Side-chain swaps in a nanobody against an archaeal esterase

The nanobody covered a patch of helices and loops on its target, an archaeal esterase, where a cluster of hydrophobic side chains lay among charged, largely acidic ones. Every structure and binding call here came from prediction, not from measurement.

Target sequence: MQKAFIFHGTGAGQYDHWFPDIKQKLEEEGIEVAVPEFPTPKAQNLNNWLQVLEHEGLQIDEETVLIGHSTGAVFILNVLERLDFEIKAVFLISGFTGPLNDERFDPLNKTFAEREFDFESIKASAAEIYVFHSGSDPYVPLEKAGELVEDLDANFELVANAGHFNTESGYIEFPELWKKLQKYLE

Starting nanobody: QVQLQESGGGLVQAGGSLRLSCAASGRTFSIYSMGWFRKAPGKEREFVAAIKLRSGRTYYADSVKGRFAFSRDNAKNTVYLQMNSLKPEDTAVYYCVATQRLFSLYYNEEEYDYWGQGTQVTVSS

Co-folded model of the target and the binder:
Amino acid sequence: MQKAFIFHGTGAGQYDHWFPDIKQKLEEEGIEVAVPEFPTPKAQNLNNWLQVLEHEGLQIDEETVLIGHSTGAVFILNVLERLDFEIKAVFLISGFTGPLNDERFDPLNKTFAEREFDFESIKASAAEIYVFHSGSDPYVPLEKAGELVEDLDANFELVANAGHFNTESGYIEFPELWKKLQKYLE
Amino acid sequence: QVQLQESGGGLVQAGGSLRLSCAASGRTFSIYSMGWFRKAPGKEREFVAAIKLRSGRTYYADSVKGRFAFSRDNAKNTVYLQMNSLKPEDTAVYYCVATQRLFSLYYNEEEYDYWGQGTQVTVSS
Repeated sequence: MQKAFIFHGTGAGQYDHWFPDIKQKLEEEGIEVAVPEFPTPKAQNLNNWLQVLEHEGLQIDEETVLIGHSTGAVFILNVLERLDFEIKAVFLISGFTGPLNDERFDPLNKTFAEREFDFESIKASAAEIYVFHSGSDPYVPLEKAGELVEDLDANFELVANAGHFNTESGYIEFPELWKKLQKYLE
Repeated sequence: QVQLQESGGGLVQAGGSLRLSCAASGRTFSIYSMGWFRKAPGKEREFVAAIKLRSGRTYYADSVKGRFAFSRDNAKNTVYLQMNSLKPEDTAVYYCVATQRLFSLYYNEEEYDYWGQGTQVTVSS
């Protein structure tokens, strides 16, 4: 791994939750890290987020790891389906497809999540796929993680009492994620 | 800008073959994907085939998989669609498409910025 991207979710930004801590830890290991600032909740749709990524100074290549939180994890699926090469790994944190049955979030997430995915193309675009989830997640049911693991043949990490992996659940640091990322630091 | 010019359409009997060509001109150095869509009378336009030019990966609609083959000639900035075992259901206007977007979904017509004028393929029974 020589590059990493951290994709925030709906209503979040580049300085939220554990994003600064993981960014700093990776940079201390000599990894180039981008945390793009996507429009949310205003002007949130897949096309706008893809345009931000297209103009990002750090370029995705075969030595890249993608890390996505919530809607950011769903965004990774959309990116992988569009790639024509294999990246090192992806980490899907509290990820999902389809609606969450939440009137506030479903409209904001619709263009990302409420579609058919070509999972064979997605699997071809990443050498390894990780799903992190907590059974205590108040927004994304654990069933969604099970669906992702099955569809992607992903490695699964169930983390007890982590909620949505956000500040409110104590996730200013993310030790479980950091432990897995160290595999790619050679 | 990019311009696309199709050729190779025509009338063919069922079971026959045709080879479509699409020549790209203009700012071709930043084309990341090319493909083919088709429009039959009374039907919506549909994806046929695509190639990702960096990797050479090819993609096909289920209805044409195993019968159509995509190829390219980099020296001529040209892509080809070899259409074998043609059926009357393949009758359509075939459009060459291209995109300069790095992140483009190969089957989504809205993500292709450049379109040829189309070439008619007619398969008689």

Numbering ran sequentially along each chain, without an antibody scheme. At the start, the binder's CDR3 loop set Phe103 against target Leu53, Glu54, Ile60, Val79, Arg82 and Leu83, while its CDR2 loop gathered around target Asp84. All swaps were made in the binder, each time on the parent, meaning the best design so far.

1. p.Gln100Asp — predicted call: no real difference. Neither glutamine nor aspartate held a lasting contact from this CDR3 position, which probably explained why the added charge mattered little. The backbone hydrogen bond from binder Leu102 to target Glu54 disappeared at no evident cost. The parent was kept.

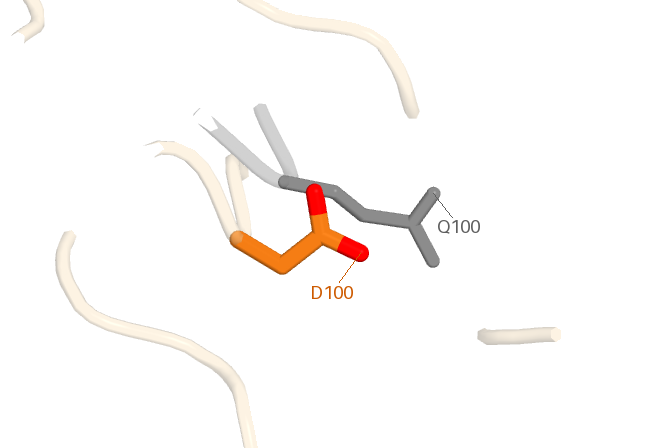
Close-up of p.Gln100Asp, with the old side chain gray and the new one orange; target residues, otherwise blue, were too distant to draw. Here and below, any dashes link polar atoms that lie close in one sampled model; the text goes by what most predictions agree on, which may be fewer bonds.

2. p.Ser55Phe, p.Arg57Leu and p.Leu105Glu, computed binding outlook: strongly negative. In the parent, Ser55 had hydrogen-bonded through its backbone to target Asp84, Arg57 had bonded to the backbone of target Ala124, and Leu105 had rested on target Glu81 and Arg82. The candidate could not be placed reliably. Repulsion between the new glutamate and target Glu81 was plausible, but the swaps were not separated.

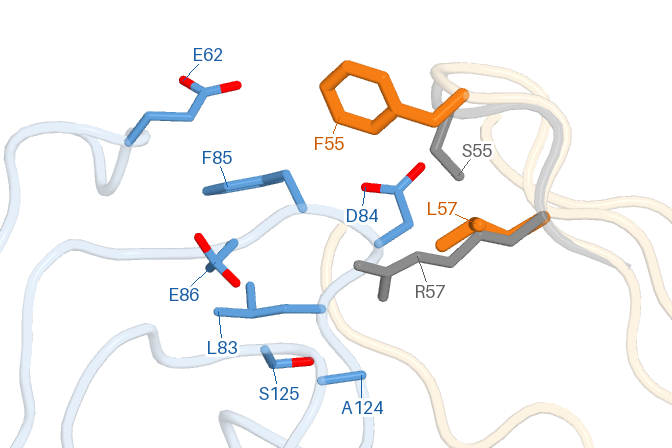
p.Ser55Phe and p.Arg57Leu laid onto the parent's pose, near target Asp84, Phe85 and Ala124.

3. With p.Arg101Asp engineered into the binder, the target was predicted to find it a far looser partner. Arg101 in CDR3 had only grazed target Asn47 and Glu54, yet reversing its charge left no convincing complex. Such faint contacts did not explain the loss, though an acid near target Glu54 may have been repelled.

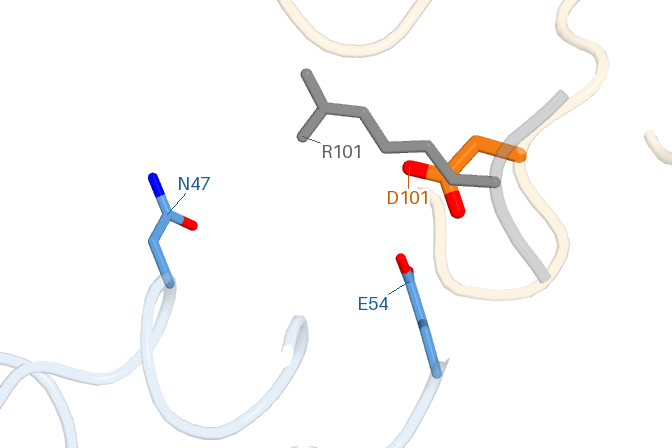
p.Arg101Asp beside target Asn47 and Glu54.

4. For the binder carrying p.Lys52Met, p.Arg57Leu and p.Arg101Lys, modelled association was heavily disfavored relative to the parent. Binder Lys52 and Arg57 had donated hydrogen bonds to the target backbone at Arg82 and Ala124, which methionine and leucine side chains could not do, while position 101 kept its charge. No dependable pose emerged, and no single swap could be blamed.

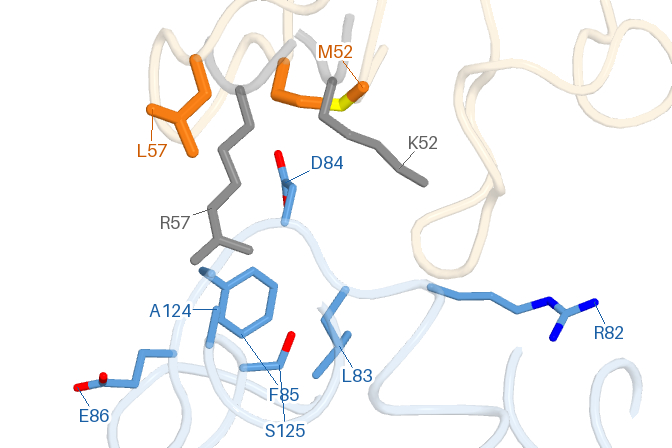
p.Arg57Leu and p.Lys52Met near target Arg82, Asp84 and Ala124.

5. Binding was computed for p.Phe103Trp with p.Leu105Phe, which hurt it badly. Both swaps enlarged CDR3 side chains already lying against the target, one in the hydrophobic cluster and one on target Glu81 and Arg82. The binder's placement became uncertain, perhaps through crowding.

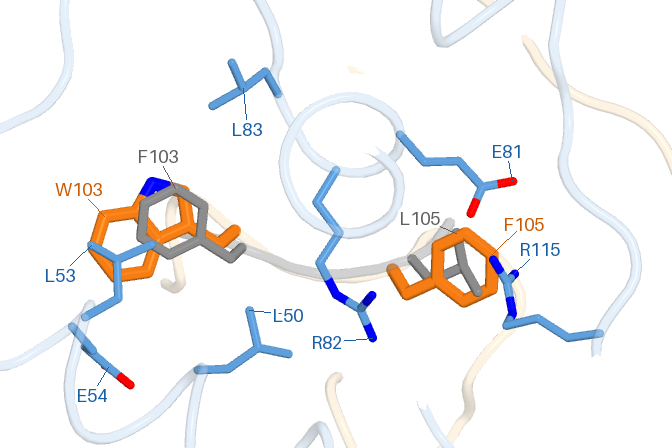
p.Phe103Trp and p.Leu105Phe among target Leu53, Glu81, Arg82 and Leu83.

6. The p.Leu102Gly, p.Phe103Ile and p.Tyr107Glu variant was predicted to bind much worse. It gave up the aromatic ring in the hydrophobic cluster and the tyrosine that had hydrogen-bonded to target Glu81 and Arg115. Glycine may also have loosened the backbone that bonded to target Glu54. Any of these could have accounted for the lack of a credible pose.

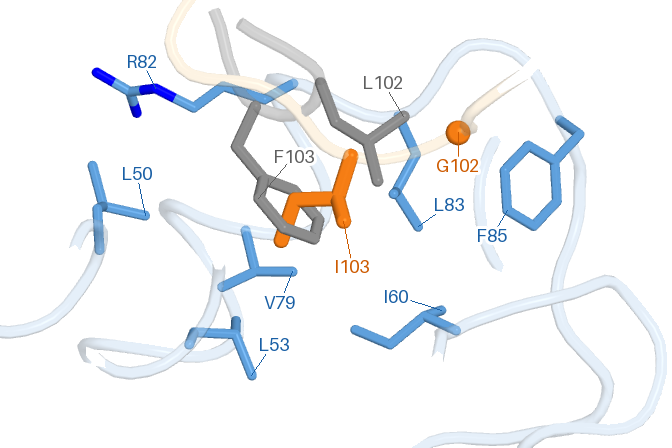
p.Phe103Ile and p.Leu102Gly near target Leu53, Ile60, Val79 and Leu83.

7. p.Arg57Leu with p.Leu102Met — predicted call: better. Position 57 traded its hydrogen bond to target Ala124 for packing against target Asp84. Met102 kept the backbone bond to target Glu54 and also leaned on that residue. The added packing apparently outweighed the loss of polar links from binder Lys52, Arg54 and the Ser55 backbone, though neither swap was tested alone. This candidate became the parent.

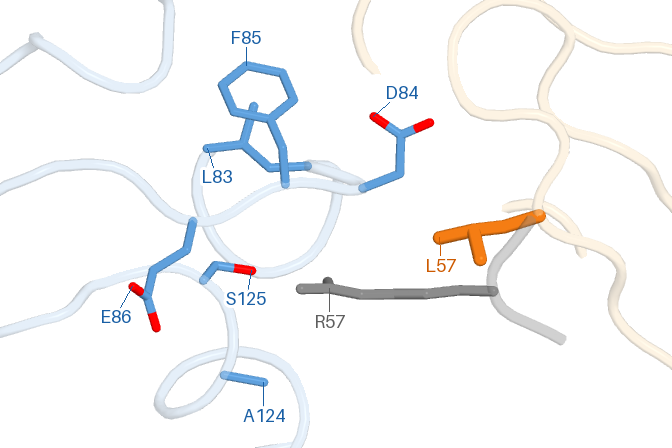
p.Arg57Leu beside target Asp84, Phe85 and Ala124.

8. p.Tyr59His and p.Leu105Gln, computed binding outlook: strongly negative. Tyr59 in CDR2 had merely brushed target Asp84, whereas Leu105 had covered target Glu81 and Arg82. No trustworthy complex formed. A polar amide may have suited the carbon stems of those target side chains poorly, but the histidine could also have contributed.

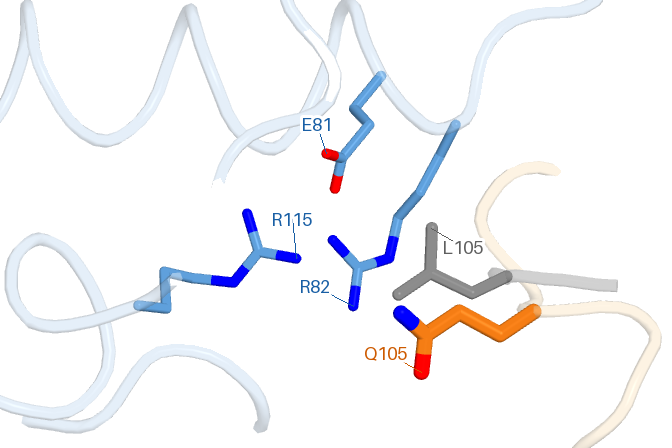
p.Leu105Gln with target Glu81, Arg82 and Arg115.

9. Once p.Arg101Gly and p.Met102Leu were built in, the target was expected to find the binder a much looser partner. The pair removed a positive charge near target Glu54 and the methionine that had lain against it, and the pose became unreliable. Leucine had been tolerated in the starting design, so suspicion fell more on losing Arg101.

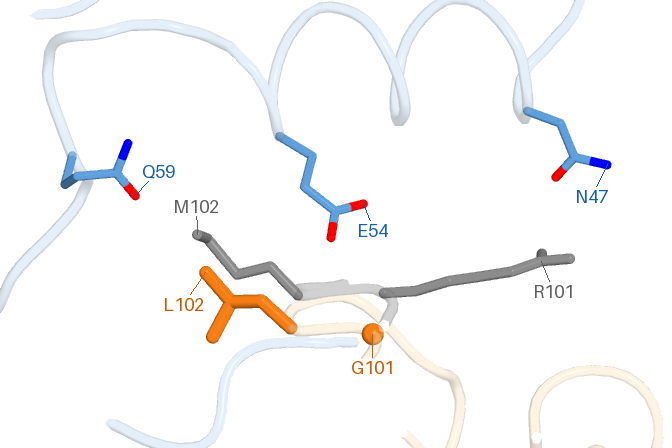
p.Met102Leu and p.Arg101Gly with target Asn47, Glu54 and Gln59.

10. For the binder carrying p.Leu57Arg, p.Tyr59Trp and p.Leu105Tyr, predicted association was disfavored relative to the parent. Tyr105 still covered target Glu81 and Arg82, but Arg57 gave up the packing on target Asp84 and, like Trp59, only skimmed the surface around target Ser121. The binder shifted, gaining hydrogen bonds through its Lys52 and Arg54 while losing Met102's packing on target Glu54.

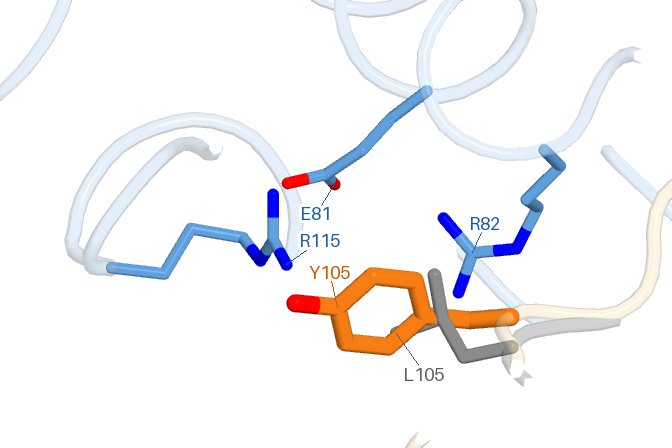
p.Leu105Tyr near target Glu81, Arg82 and Arg115.

11. Binding was modelled for p.Leu105Tyr alone, which hurt it severely. Replacing the leucine on target Glu81 and Arg82 left no reliable placement, suggesting that the rigid ring fitted this parent poorly. Candidate 10 had suffered less with the same tyrosine, so its effect seemed to depend on the accompanying swaps.

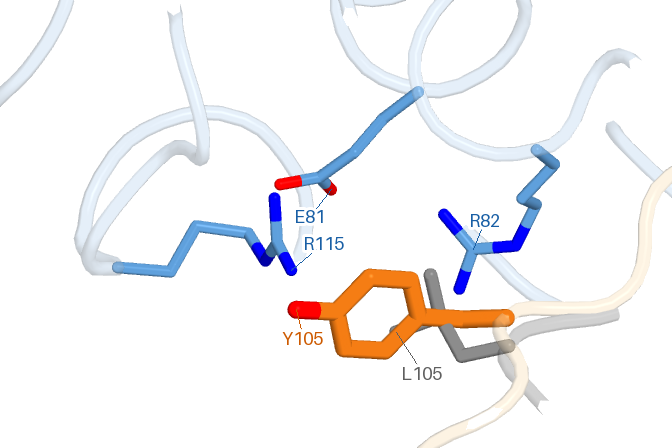
p.Leu105Tyr beside target Glu81, Arg82 and Arg115.

12. The p.Tyr106Arg variant was predicted to bind far worse. Tyr106 in CDR3 had no persistent contact in this parent, while arginine formed a salt bridge with target Asp118 and a hydrogen bond to target Ser121. These apparent gains did not explain the result.

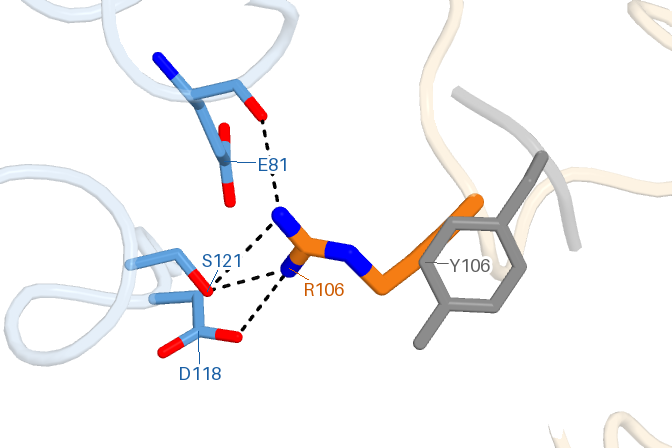
p.Tyr106Arg with target Glu81, Asp118 and Ser121.

13. p.Ser55Lys, p.Gln100Asp and p.Leu105Tyr — predicted call: better. Ser55 had bonded only to target Asp84. The longer lysine hydrogen-bonded to target Leu83, Ser121 and Ser125, lay along target Asp84, Ala124 and Ser125, and held Asp84 through its own backbone. Tyr105 added a bond to target Arg115, and Asp100 made no stable contact. The pose moved, bringing CDR1 Tyr32 onto target Asp84 and Phe85 and taking binder Met102 off target Glu54. Given candidates 1 and 11, lysine seemed the likeliest contributor, but it was never isolated. All three swaps were carried forward.

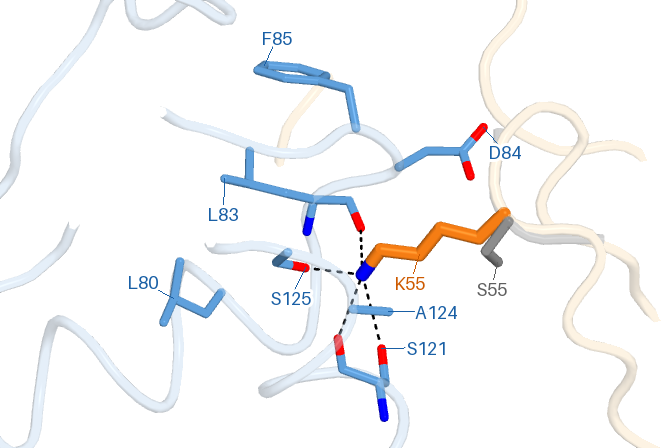
p.Ser55Lys, with the old binder laid onto the new pose, among target Leu83, Asp84, Ser121 and Ser125.

14. p.Tyr59Trp, computed binding outlook: negative. Both rings hydrogen-bonded to target Asp118. However, binder Lys52 lost its bonds to target Ser121 and the Glu81 backbone and turned to the target's Arg82 backbone. The bulkier ring may have disturbed this network, despite new packing of binder Lys55 on target Phe85.

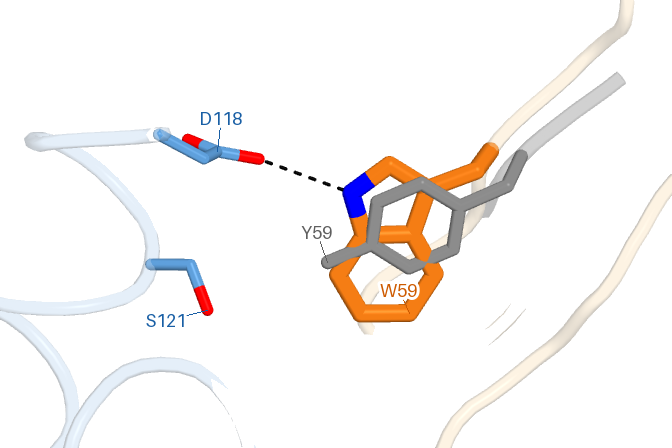
p.Tyr59Trp beside target Asp118 and Ser121.

15. With p.Tyr105Met engineered in, the target was predicted to find the binder a tighter partner. Methionine kept the packing on target Glu81 and Arg82 but dropped the bond to target Arg115. Binder Phe103 exchanged a backbone bond to target Arg82 for packing against it, binder Lys55 reached target Phe85, and binder Tyr59 let go of target Asp118. A flexible, nonpolar chain apparently allowed a fit worth more than those hydrogen bonds. This became the parent.

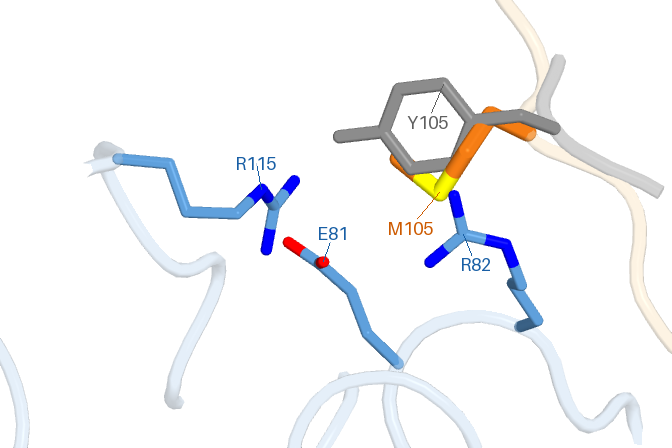
p.Tyr105Met with target Glu81, Arg82 and Arg115.

16. For the binder carrying p.Leu57Arg and p.Tyr106Arg, modelled association was less favorable than the parent's. Position 57 left target Ser121 for Asp84, and the previously idle position 106 gained a salt bridge to target Asp118 and a bond to the target's Glu81 backbone. The binder also shifted, pulling its Tyr32 off target Asp84 and Phe85, which may have outweighed those gains.

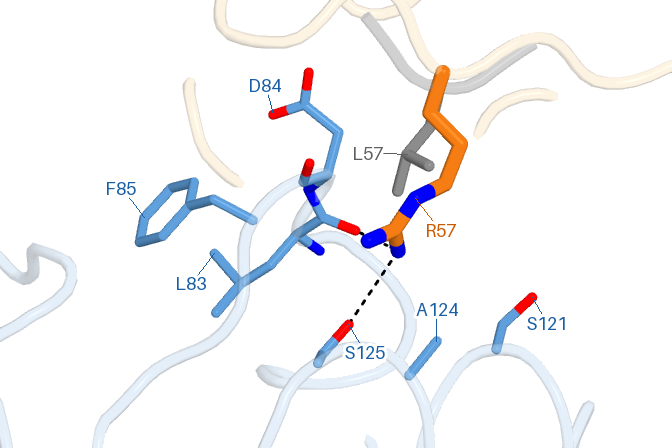
p.Leu57Arg, with the old binder laid onto the new pose, near target Asp84, Ser121 and Ala124.

17. Binding was computed for p.Met105Tyr with p.Glu109Pro, which hurt it. Tyrosine restored the bond to target Arg115, and binder Phe103 regained its backbone bond to target Arg82. Position 109 in CDR3 had no lasting contact either way. The result agreed with candidate 15, although proline might also have constrained the loop.

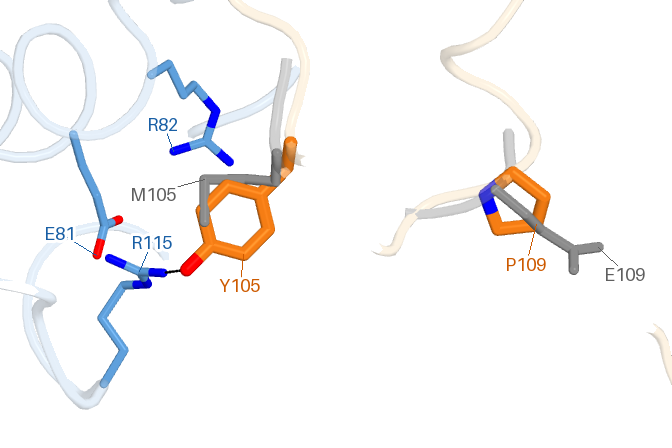
p.Met105Tyr and p.Glu109Pro, with target Glu81, Arg82 and Arg115.

Candidate 15 was the best overall, carrying p.Ser55Lys, p.Arg57Leu, p.Gln100Asp, p.Leu102Met and p.Leu105Met relative to the start. It was predicted to bind far better than the starting nanobody, with moderate confidence in its modelled interface.

Final nanobody: QVQLQESGGGLVQAGGSLRLSCAASGRTFSIYSMGWFRKAPGKEREFVAAIKLRKGLTYYADSVKGRFAFSRDNAKNTVYLQMNSLKPEDTAVYYCVATDRMFSMYYNEEEYDYWGQGTQVTVSS

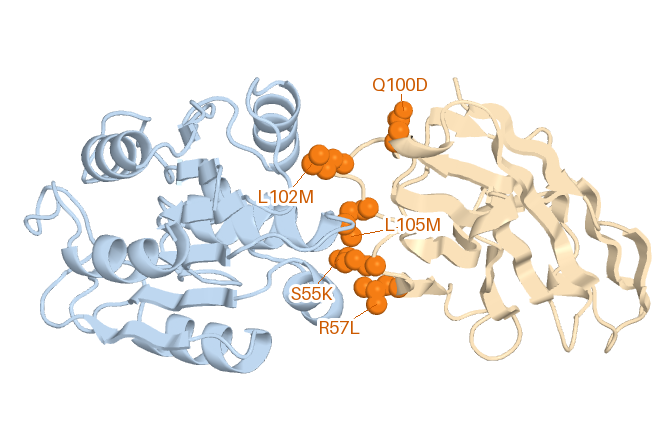
The whole final complex, with the target pale blue, the binder pale orange and the side chains that differed from the start as orange spheres.

The predictions favored a binder with nonpolar CDR3 contacts: Phe103 in the target's hydrophobic cluster, Met102 on target Leu83 and Phe85, and a flexible Met105 across target Glu81 and Arg82. In CDR2 they favored long hydrogen-bond donors, Lys52 and Lys55, reaching the target's backbone and serines, with Leu57 against target Ser121. The binder backbone at positions 53 to 55 held target Asp84, and the aromatic binder Tyr32 lay over it.

The predictions disfavored aspartate at binder position 101, tryptophan at 59 and arginine at 106, and preferred leucine or methionine to tyrosine at 105. Every candidate that replaced binder Arg101 or Phe103 fared much worse, although Phe103 was never changed alone. On this surface, an extra salt bridge or hydrogen bond was not enough reason to expect tighter binding.